The target was nitrogen regulatory protein P-II: MIQKVEAIIRTEKLDIVINNLNEINCNGITVVDVKGHGNQMGLTEKYRGNTYKIDLIPKIKLEIITEDTKVDEIIQVIRDSAYTGAIGDGKIFISEVEEVIRIRTGEKGIDAI

The starting binder was an antibody Fv: VH: QVQLQESGPGLVKPSETLSLTCTVSGFSLENLFGHWVRQAPGKGLEWLGVITPEGKTHYNTPFTSRLTISVDTSKNQFSLKLSSVTAADTAVYYCARSFGLIIDHWGQGTLVTVSS VL: EIVLTQSPDFQSVTPKEKVTITCRASQSVEVALHWYQQKPDQSPKLLIKHVSVLESGIPSRFSGSGSGTDFTLTINSLEAEDAATYYCQQRLQRPWTFGQGTKLEIK

Modelled complex:
Amino acid sequence: MIQKVEAIIRTEKLDIVINNLNEINCNGITVVDVKGHGNQMGLTEKYRGNTYKIDLIPKIKLEIITEDTKVDEIIQVIRDSAYTGAIGDGKIFISEVEEVIRIRTGEKGIDAI
Amino acid sequence: QVQLQESGPGLVKPSETLSLTCTVSGFSLENLFGHWVRQAPGKGLEWLGVITPEGKTHYNTPFTSRLTISVDTSKNQFSLKLSSVTAADTAVYYCARSFGLIIDHWGQGTLVTVSS
Amino acid sequence: EIVLTQSPDFQSVTPKEKVTITCRASQSVEVALHWYQQKPDQSPKLLIKHVSVLESGIPSRFSGSGSGTDFTLTINSLEAEDAATYYCQQRLQRPWTFGQGTKLEIK
């Protein structure tokens, strides 16, 4: 069964998370720059007498496609690597992937990972 | 439950090779990070090294020339060889596993004495 | 290599006392600092992870604090069964290292 692991982490944690994932032979990692809402002391902006909270913080999203037998170790490595104990450490999302297709060859499933 | 059990000779002569085996149960070696840690009598814990599921090793600096850690997935085992031992290598040897980045299970330990 | 120095090396303690053990790192380990308990003739046991997170089944009288280079393990009403050697350990950077240990004995 093929799973997708998505992790939202602090930008300064990218290097240690990637290094530790490489140590467990998790090498097919996609990195996406994102912005998340997660700071209660965020920017406040007024418009037409109303107060609007504009509080987007730079974060990193990691995307990993892997076998279900490897997911638990990947999750724990990300958690241990990205942990500070403070609000804003991020979240991990797990979803099932119906099919993976290698664009170059047309290979499907686990062979396309 | 994850369990680890050390086995091997309790007595090794100086200049010979210390050889230990850790048998793992309750956990797949496919995801095992296997550690060796030792404790000289009356002393503290000393991390020796780790082997990854893929067989990659990382050794503590003083041991890089003498230490070999290996894995045998068919037997659910990983092993330690420490060459050219002296009396200073007398210790209780523990195998352990980590999950994520934290050692969470330890074997019972086995005393190895280096003596003529 | 990151050296962890514990204090004290040895402490004779009375039941019901508050006991504090310190661990100092030679450079910052952030919050990648863990505590192990080793009772006499037993294997080490994970006590606290990430400075302050108690492992499952560990009594609430144990607590940890600190960050960076200075860390503290506290036993907030010692029980006789807490007589053991306590080790801090860092895993921020290889080689992974342990403190030299702090032995607690009951008076």

The site was largely helical, taking in K13, the stretch from N20 to N25, and an acidic helix bearing D72, E73, Q76 and D80, with Y83 in the loop beyond. CDR-H3 lay against that helix, CDR-H1 and CDR-H2 met I24 and N25, and the light chain reached K13, E23, D80 and Y83. Binder residues carry H: or L: for heavy or light chain, target residues have no prefix, and numbering is sequential along each chain. All structures and binding effects here were computed rather than measured, and may be mistaken.

The first variant combined H:F33W in CDR-H1 with H:E54V in CDR-H2 and was expected to be a much stronger binder. The phenylalanine had rested on I24; tryptophan covered E23 as well and hydrogen-bonded to E73, which a phenyl ring cannot do. The glutamate had lain against N25, whereas valine contacted E23, I24 and N25 and made a main-chain hydrogen bond with E23. Elsewhere, H:P53 gained contact with I24 and L:R91 bonded to the D80 backbone. Either the indole or the removal of a negative charge near E23 could have been responsible. This became the current lead.

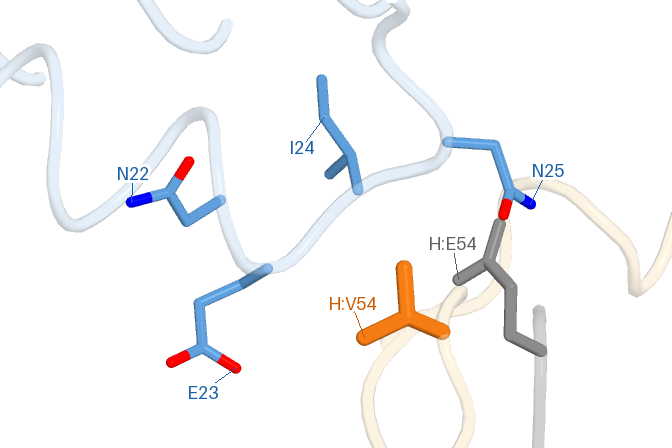
H:E54V beside N22, E23, I24 and N25, with the old side chain gray, the new one orange and target residues blue. The close-ups each come from a single predicted structure, whose polar contacts are dashed; the text follows the consensus of the predictions, so the two can differ.

H:L101R in CDR-H3, together with L:L92D in CDR-L3, was predicted to destabilize the complex severely. H:L101 had nestled against N20, D80 and S81, its backbone bonded to D80, while L:L92 only grazed I16. The variant could not be placed reliably, so I could only infer that a long, charged arginine fitted poorly where leucine had packed.

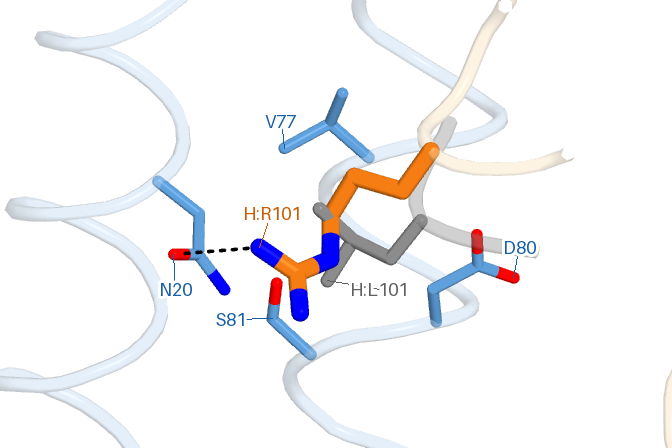
H:L101R with target residues N20, V77, D80 and S81.

Pairing H:T52N in CDR-H2 with H:I102K in CDR-H3 was predicted to be very harmful. Threonine had touched E23 and bonded to its backbone, but asparagine merely brushed N25. Lysine exchanged the isoleucine's packing on D80 for a hydrogen bond to Q76. The binder shifted, gaining some contacts but pulling H:P53 off I24 and H:V54 off E23 and I24, which suggested that unseating CDR-H2 was costly.

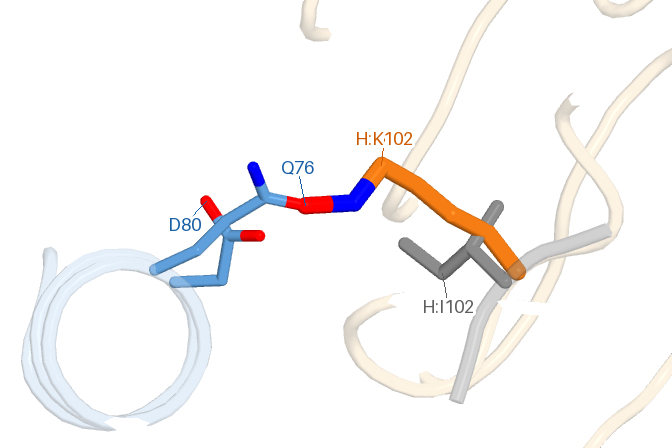
H:I102K near Q76 and D80, with the old binder superimposed on the new pose.

With H:F99N in CDR-H3 and L:L92D again, the Fv was expected to be a far weaker binder. The phenyl ring had spread across D72, E73 and Q76, a surface that a small amide would struggle to cover. No dependable structure emerged, however, and the aspartate introduced near hydrophobic I16 may have contributed both times it appeared.

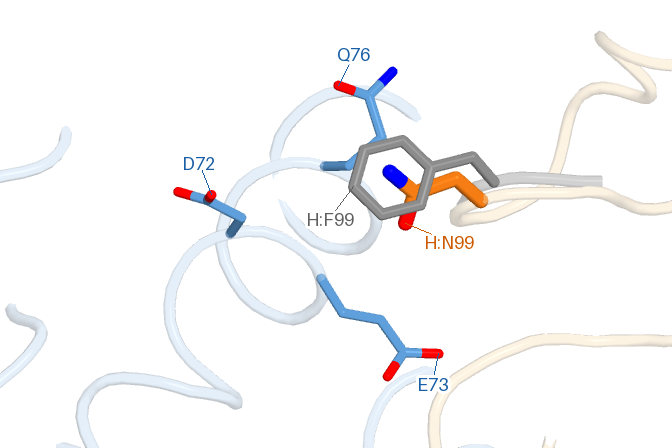
H:F99N alongside D72, E73 and Q76 of the target.

The single mutation H:E30S in CDR-H1 was predicted to be harmful. The glutamate's backbone had hydrogen-bonded to N25, and serine kept no lasting contact. Since that bond came from the main chain, the side chain may have mattered indirectly, by influencing how the loop sat.

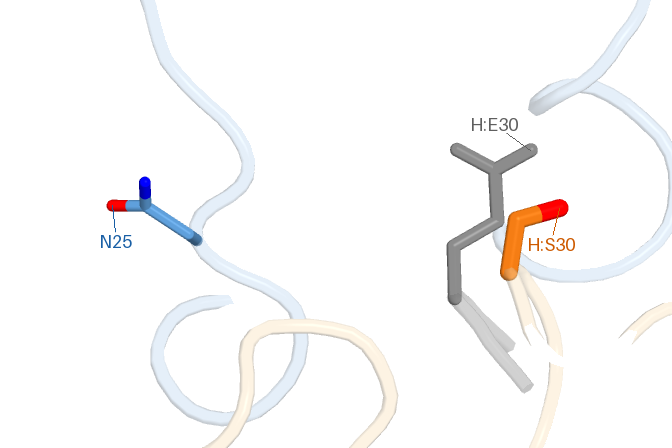
H:E30S and target residue N25.

H:N31A in CDR-H1 and H:V54L were together predicted to destabilize the complex greatly. H:N31 had leaned on E73, and H:V54 had fitted along E23 to N25. Alanine may have given up useful contact, or the longer leucine may have crowded its neighbours, but there was no trustworthy pose to inspect.

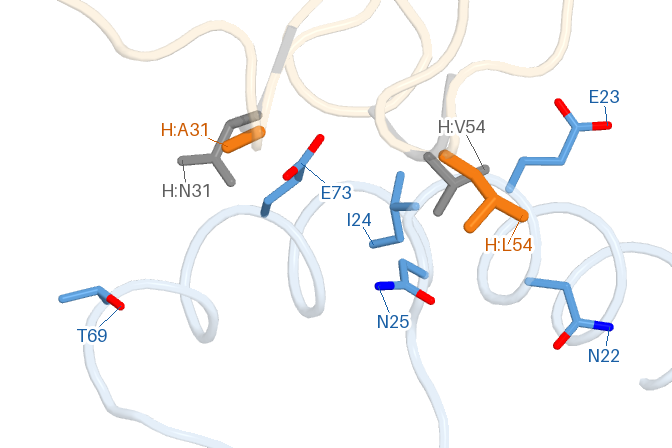
H:V54L and H:N31A with N22, E23, I24, N25, T69 and E73.

In the light chain, L:E30K in CDR-L1 plus L:L92P gave what was expected to be a much weaker binder. L:E30 had formed a salt bridge with K13, so lysine would set like charges together. Proline could also have distorted CDR-L3, even though the leucine it replaced hardly reached I16. Both explanations were tentative, as the variant's placement was uncertain.

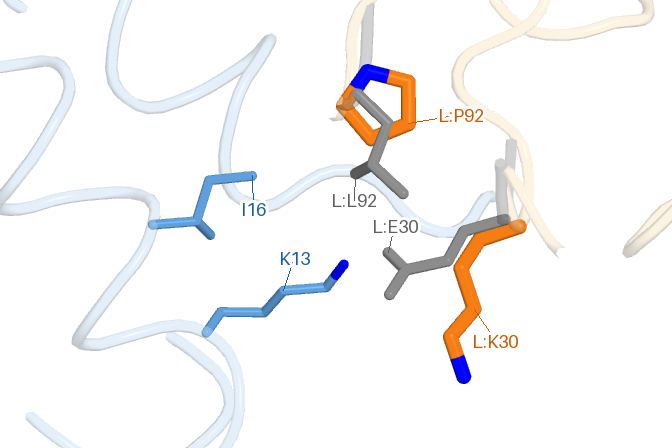
L:E30K and L:L92P near K13 and I16, with the variant overlaid on the earlier design's pose.

H:V54G alone was predicted to be harmless, though no improvement. Glycine lost the valine's packing but kept the main-chain bond with E23 and added one to N25. Meanwhile H:H58 came against E23 and H:F99 left E73. The valine side chain thus seemed dispensable, hinting that the earlier gain owed more to tryptophan or to removing glutamate. The current lead kept valine.

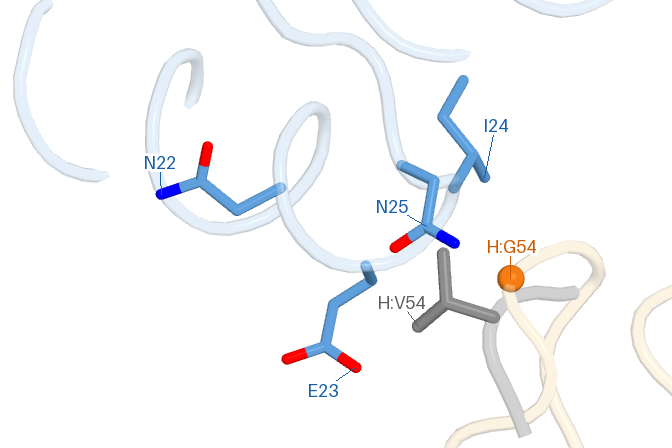
H:V54G beside target residues N22 to N25.

Shortening a side chain with L:E30D was predicted to destabilize the complex. Aspartate still formed the salt bridge with K13, so the contacts did not explain the result. Perhaps glutamate's extra methylene allowed a more comfortable geometry.

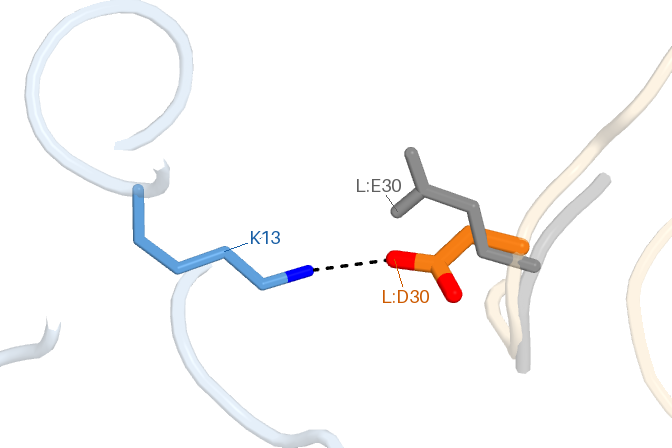
L:E30D and target residue K13.

The combination of H:N31D with H:G100A in CDR-H3 was predicted to be highly harmful. H:N31 had rested on E73, where a carboxylate would probably be repelled. H:G100 had skimmed Q76, V77 and D80, possibly leaving too little room for even a methyl group. No reliable model was available to check either idea.

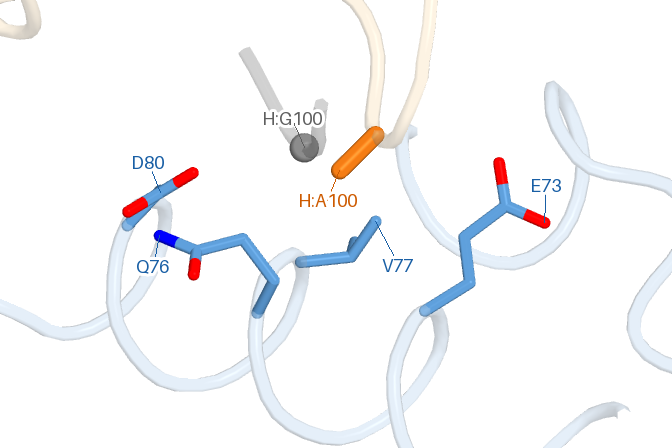
H:G100A with E73, Q76, V77 and D80.

A variant carrying H:W33Y and, in CDR-L2, L:H50Y was expected to be a far weaker binder. Tryptophan had bonded to E73 while covering E23 and I24, and histidine had bonded to D80 while lying against D80 and Y83. Tyrosine can donate a hydrogen bond too, but from a different point in space, which may not have suited one or both sites. The binding mode was left unresolved.

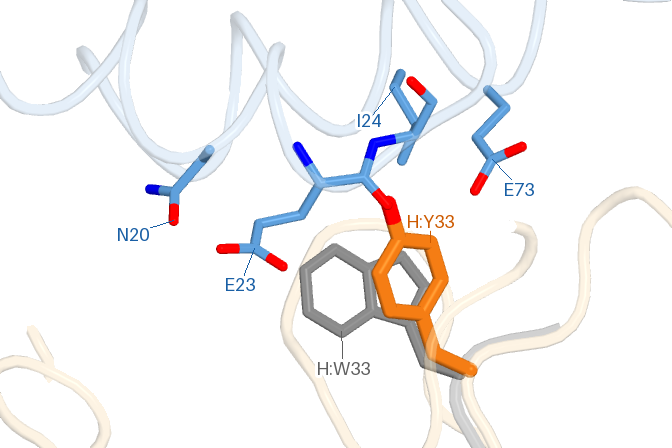
H:W33Y near N20, E23, I24 and E73, with the variant superimposed on the earlier design's pose.

The reversion H:W33F, made alongside H:T52I, was predicted to be strongly destabilizing. Both mutations removed a hydrogen-bond donor: the indole nitrogen that served E73 and the hydroxyl that served the E23 backbone. Although no convincing pose was obtained, this suggested that hydrophobic bulk alone was insufficient here.

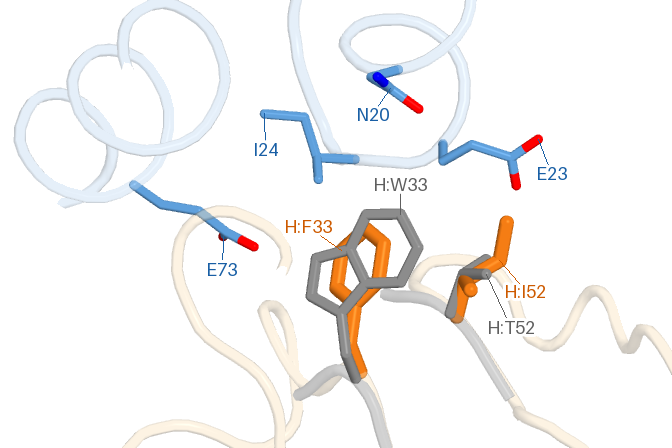
H:W33F and H:T52I with N20, E23, I24 and E73, the variant overlaid on the earlier design's pose.

H:K56R in CDR-H2 was predicted to be helpful. Lysine had made a salt bridge with E23; arginine preserved it, packed against that residue and also hydrogen-bonded to the N22 backbone. Nearby, H:T52 gained a bond to E23 and H:H58 settled against it. The broad guanidinium group probably helped by engaging several acceptors at once. This variant became the current lead.

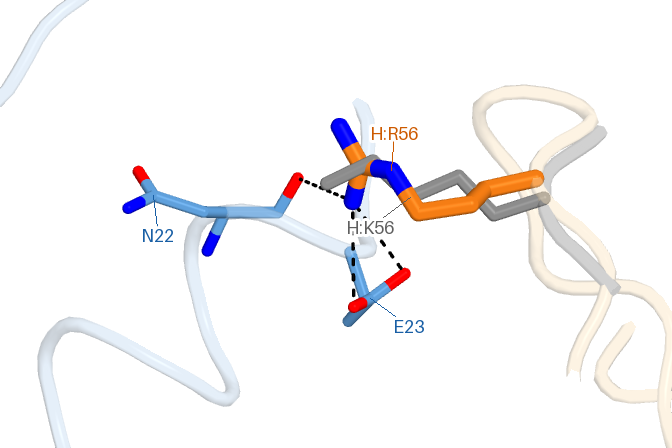
H:K56R next to N22 and E23.

Adding H:L32N in CDR-H1 and H:P53S in CDR-H2 was predicted to stabilize the complex further. Leucine had made no persistent contact, and asparagine only just reached E73. Proline had touched I24 and bonded through its backbone to N25, whereas serine hydrogen-bonded to E73. H:R56 gained a bond to N25, although H:T52 lost some contact with E23 and H:V54 lost its main-chain bond there. Another donor for E73 was a plausible benefit, but neither mutation was tested alone. Both were carried into the current lead.

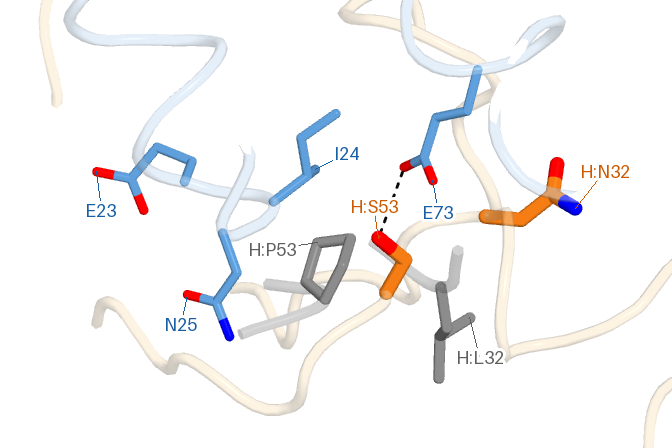
H:P53S and H:L32N with E23, I24, N25 and E73.

H:S53T with H:R56P was predicted to be very harmful. Threonine, despite its hydroxyl, did not keep serine's bond to E73. Proline scarcely met E23, where arginine had engaged N22, E23 and N25. H:W33 also lost its bond to E73 and H:V54 its contact with I24, so the disturbance apparently spread beyond the mutated residues.

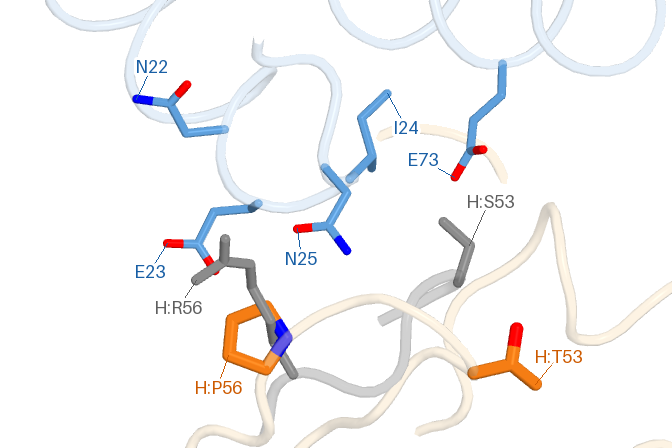
H:R56P and H:S53T with N22 to N25 and E73.

After H:T52Y and L:H50I, the Fv was expected to be a weaker binder. Tyrosine lay on E23 and I24 but lacked threonine's bond to the E23 backbone, and isoleucine kept Y83 while giving up D80. New packing appeared elsewhere on E73, V77 and I16, but H:W33 and H:H58 lost hold of E23. The added packing seemingly did not repay the lost hydrogen bonds.

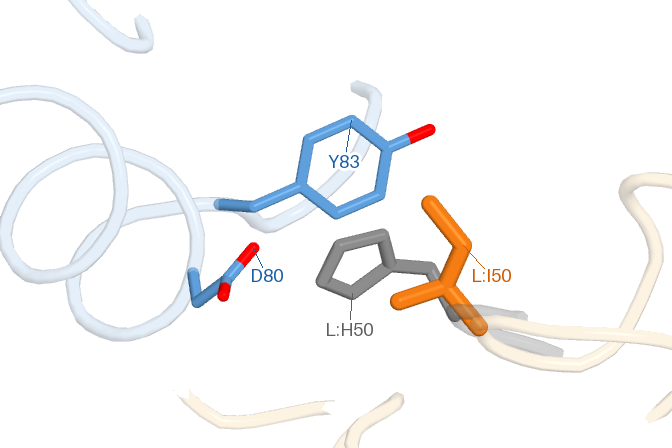
L:H50I beside D80 and Y83.

The best design overall carried H:L32N, H:F33W, H:P53S, H:E54V and H:K56R, had a confidently modelled interface, and was expected to be a much stronger binder than the start: VH: QVQLQESGPGLVKPSETLSLTCTVSGFSLENNWGHWVRQAPGKGLEWLGVITSVGRTHYNTPFTSRLTISVDTSKNQFSLKLSSVTAADTAVYYCARSFGLIIDHWGQGTLVTVSS VL: EIVLTQSPDFQSVTPKEKVTITCRASQSVEVALHWYQQKPDQSPKLLIKHVSVLESGIPSRFSGSGSGTDFTLTINSLEAEDAATYYCQQRLQRPWTFGQGTKLEIK

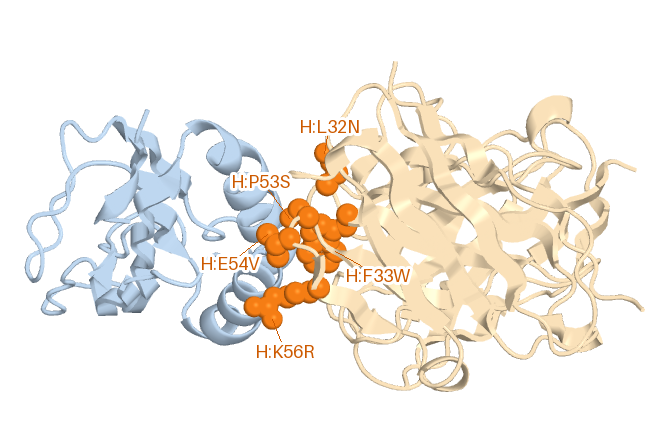
The whole final complex, with the target pale blue, the binder pale orange and side chains that differ from the start as orange spheres.

The predictions favored a binder that met the target's E23, E73 and D80 with hydrogen-bond donors backed by close packing. Around E23, that meant arginine at H:56, the one improvement isolated by a single mutation, supported by H:T52, H:H58 and the L:R94 salt bridge. At E73, it meant tryptophan at H:33 and a small serine at H:53, accompanied by H:N32. D80 was held by L:H50, L:R91 and the aliphatic H:L101 and H:I102, flanked by aromatic H:F99 on the helix and L:V31 on Y83 and T84. For K13, glutamate at L:30 was preferred to aspartate. Glutamate also did better than serine at H:30, while H:54 accepted valine or glycine.

The changes to avoid were less certain, because they came in pairs. The predictions argued against charged or polar replacements for the CDR-H3 hydrophobes, enlarging H:G100, placing like charges opposite K13 or E73, and introducing proline at H:56 or proline or aspartate at L:92. They also disfavored trading a well-placed hydrogen-bond donor for bulk alone.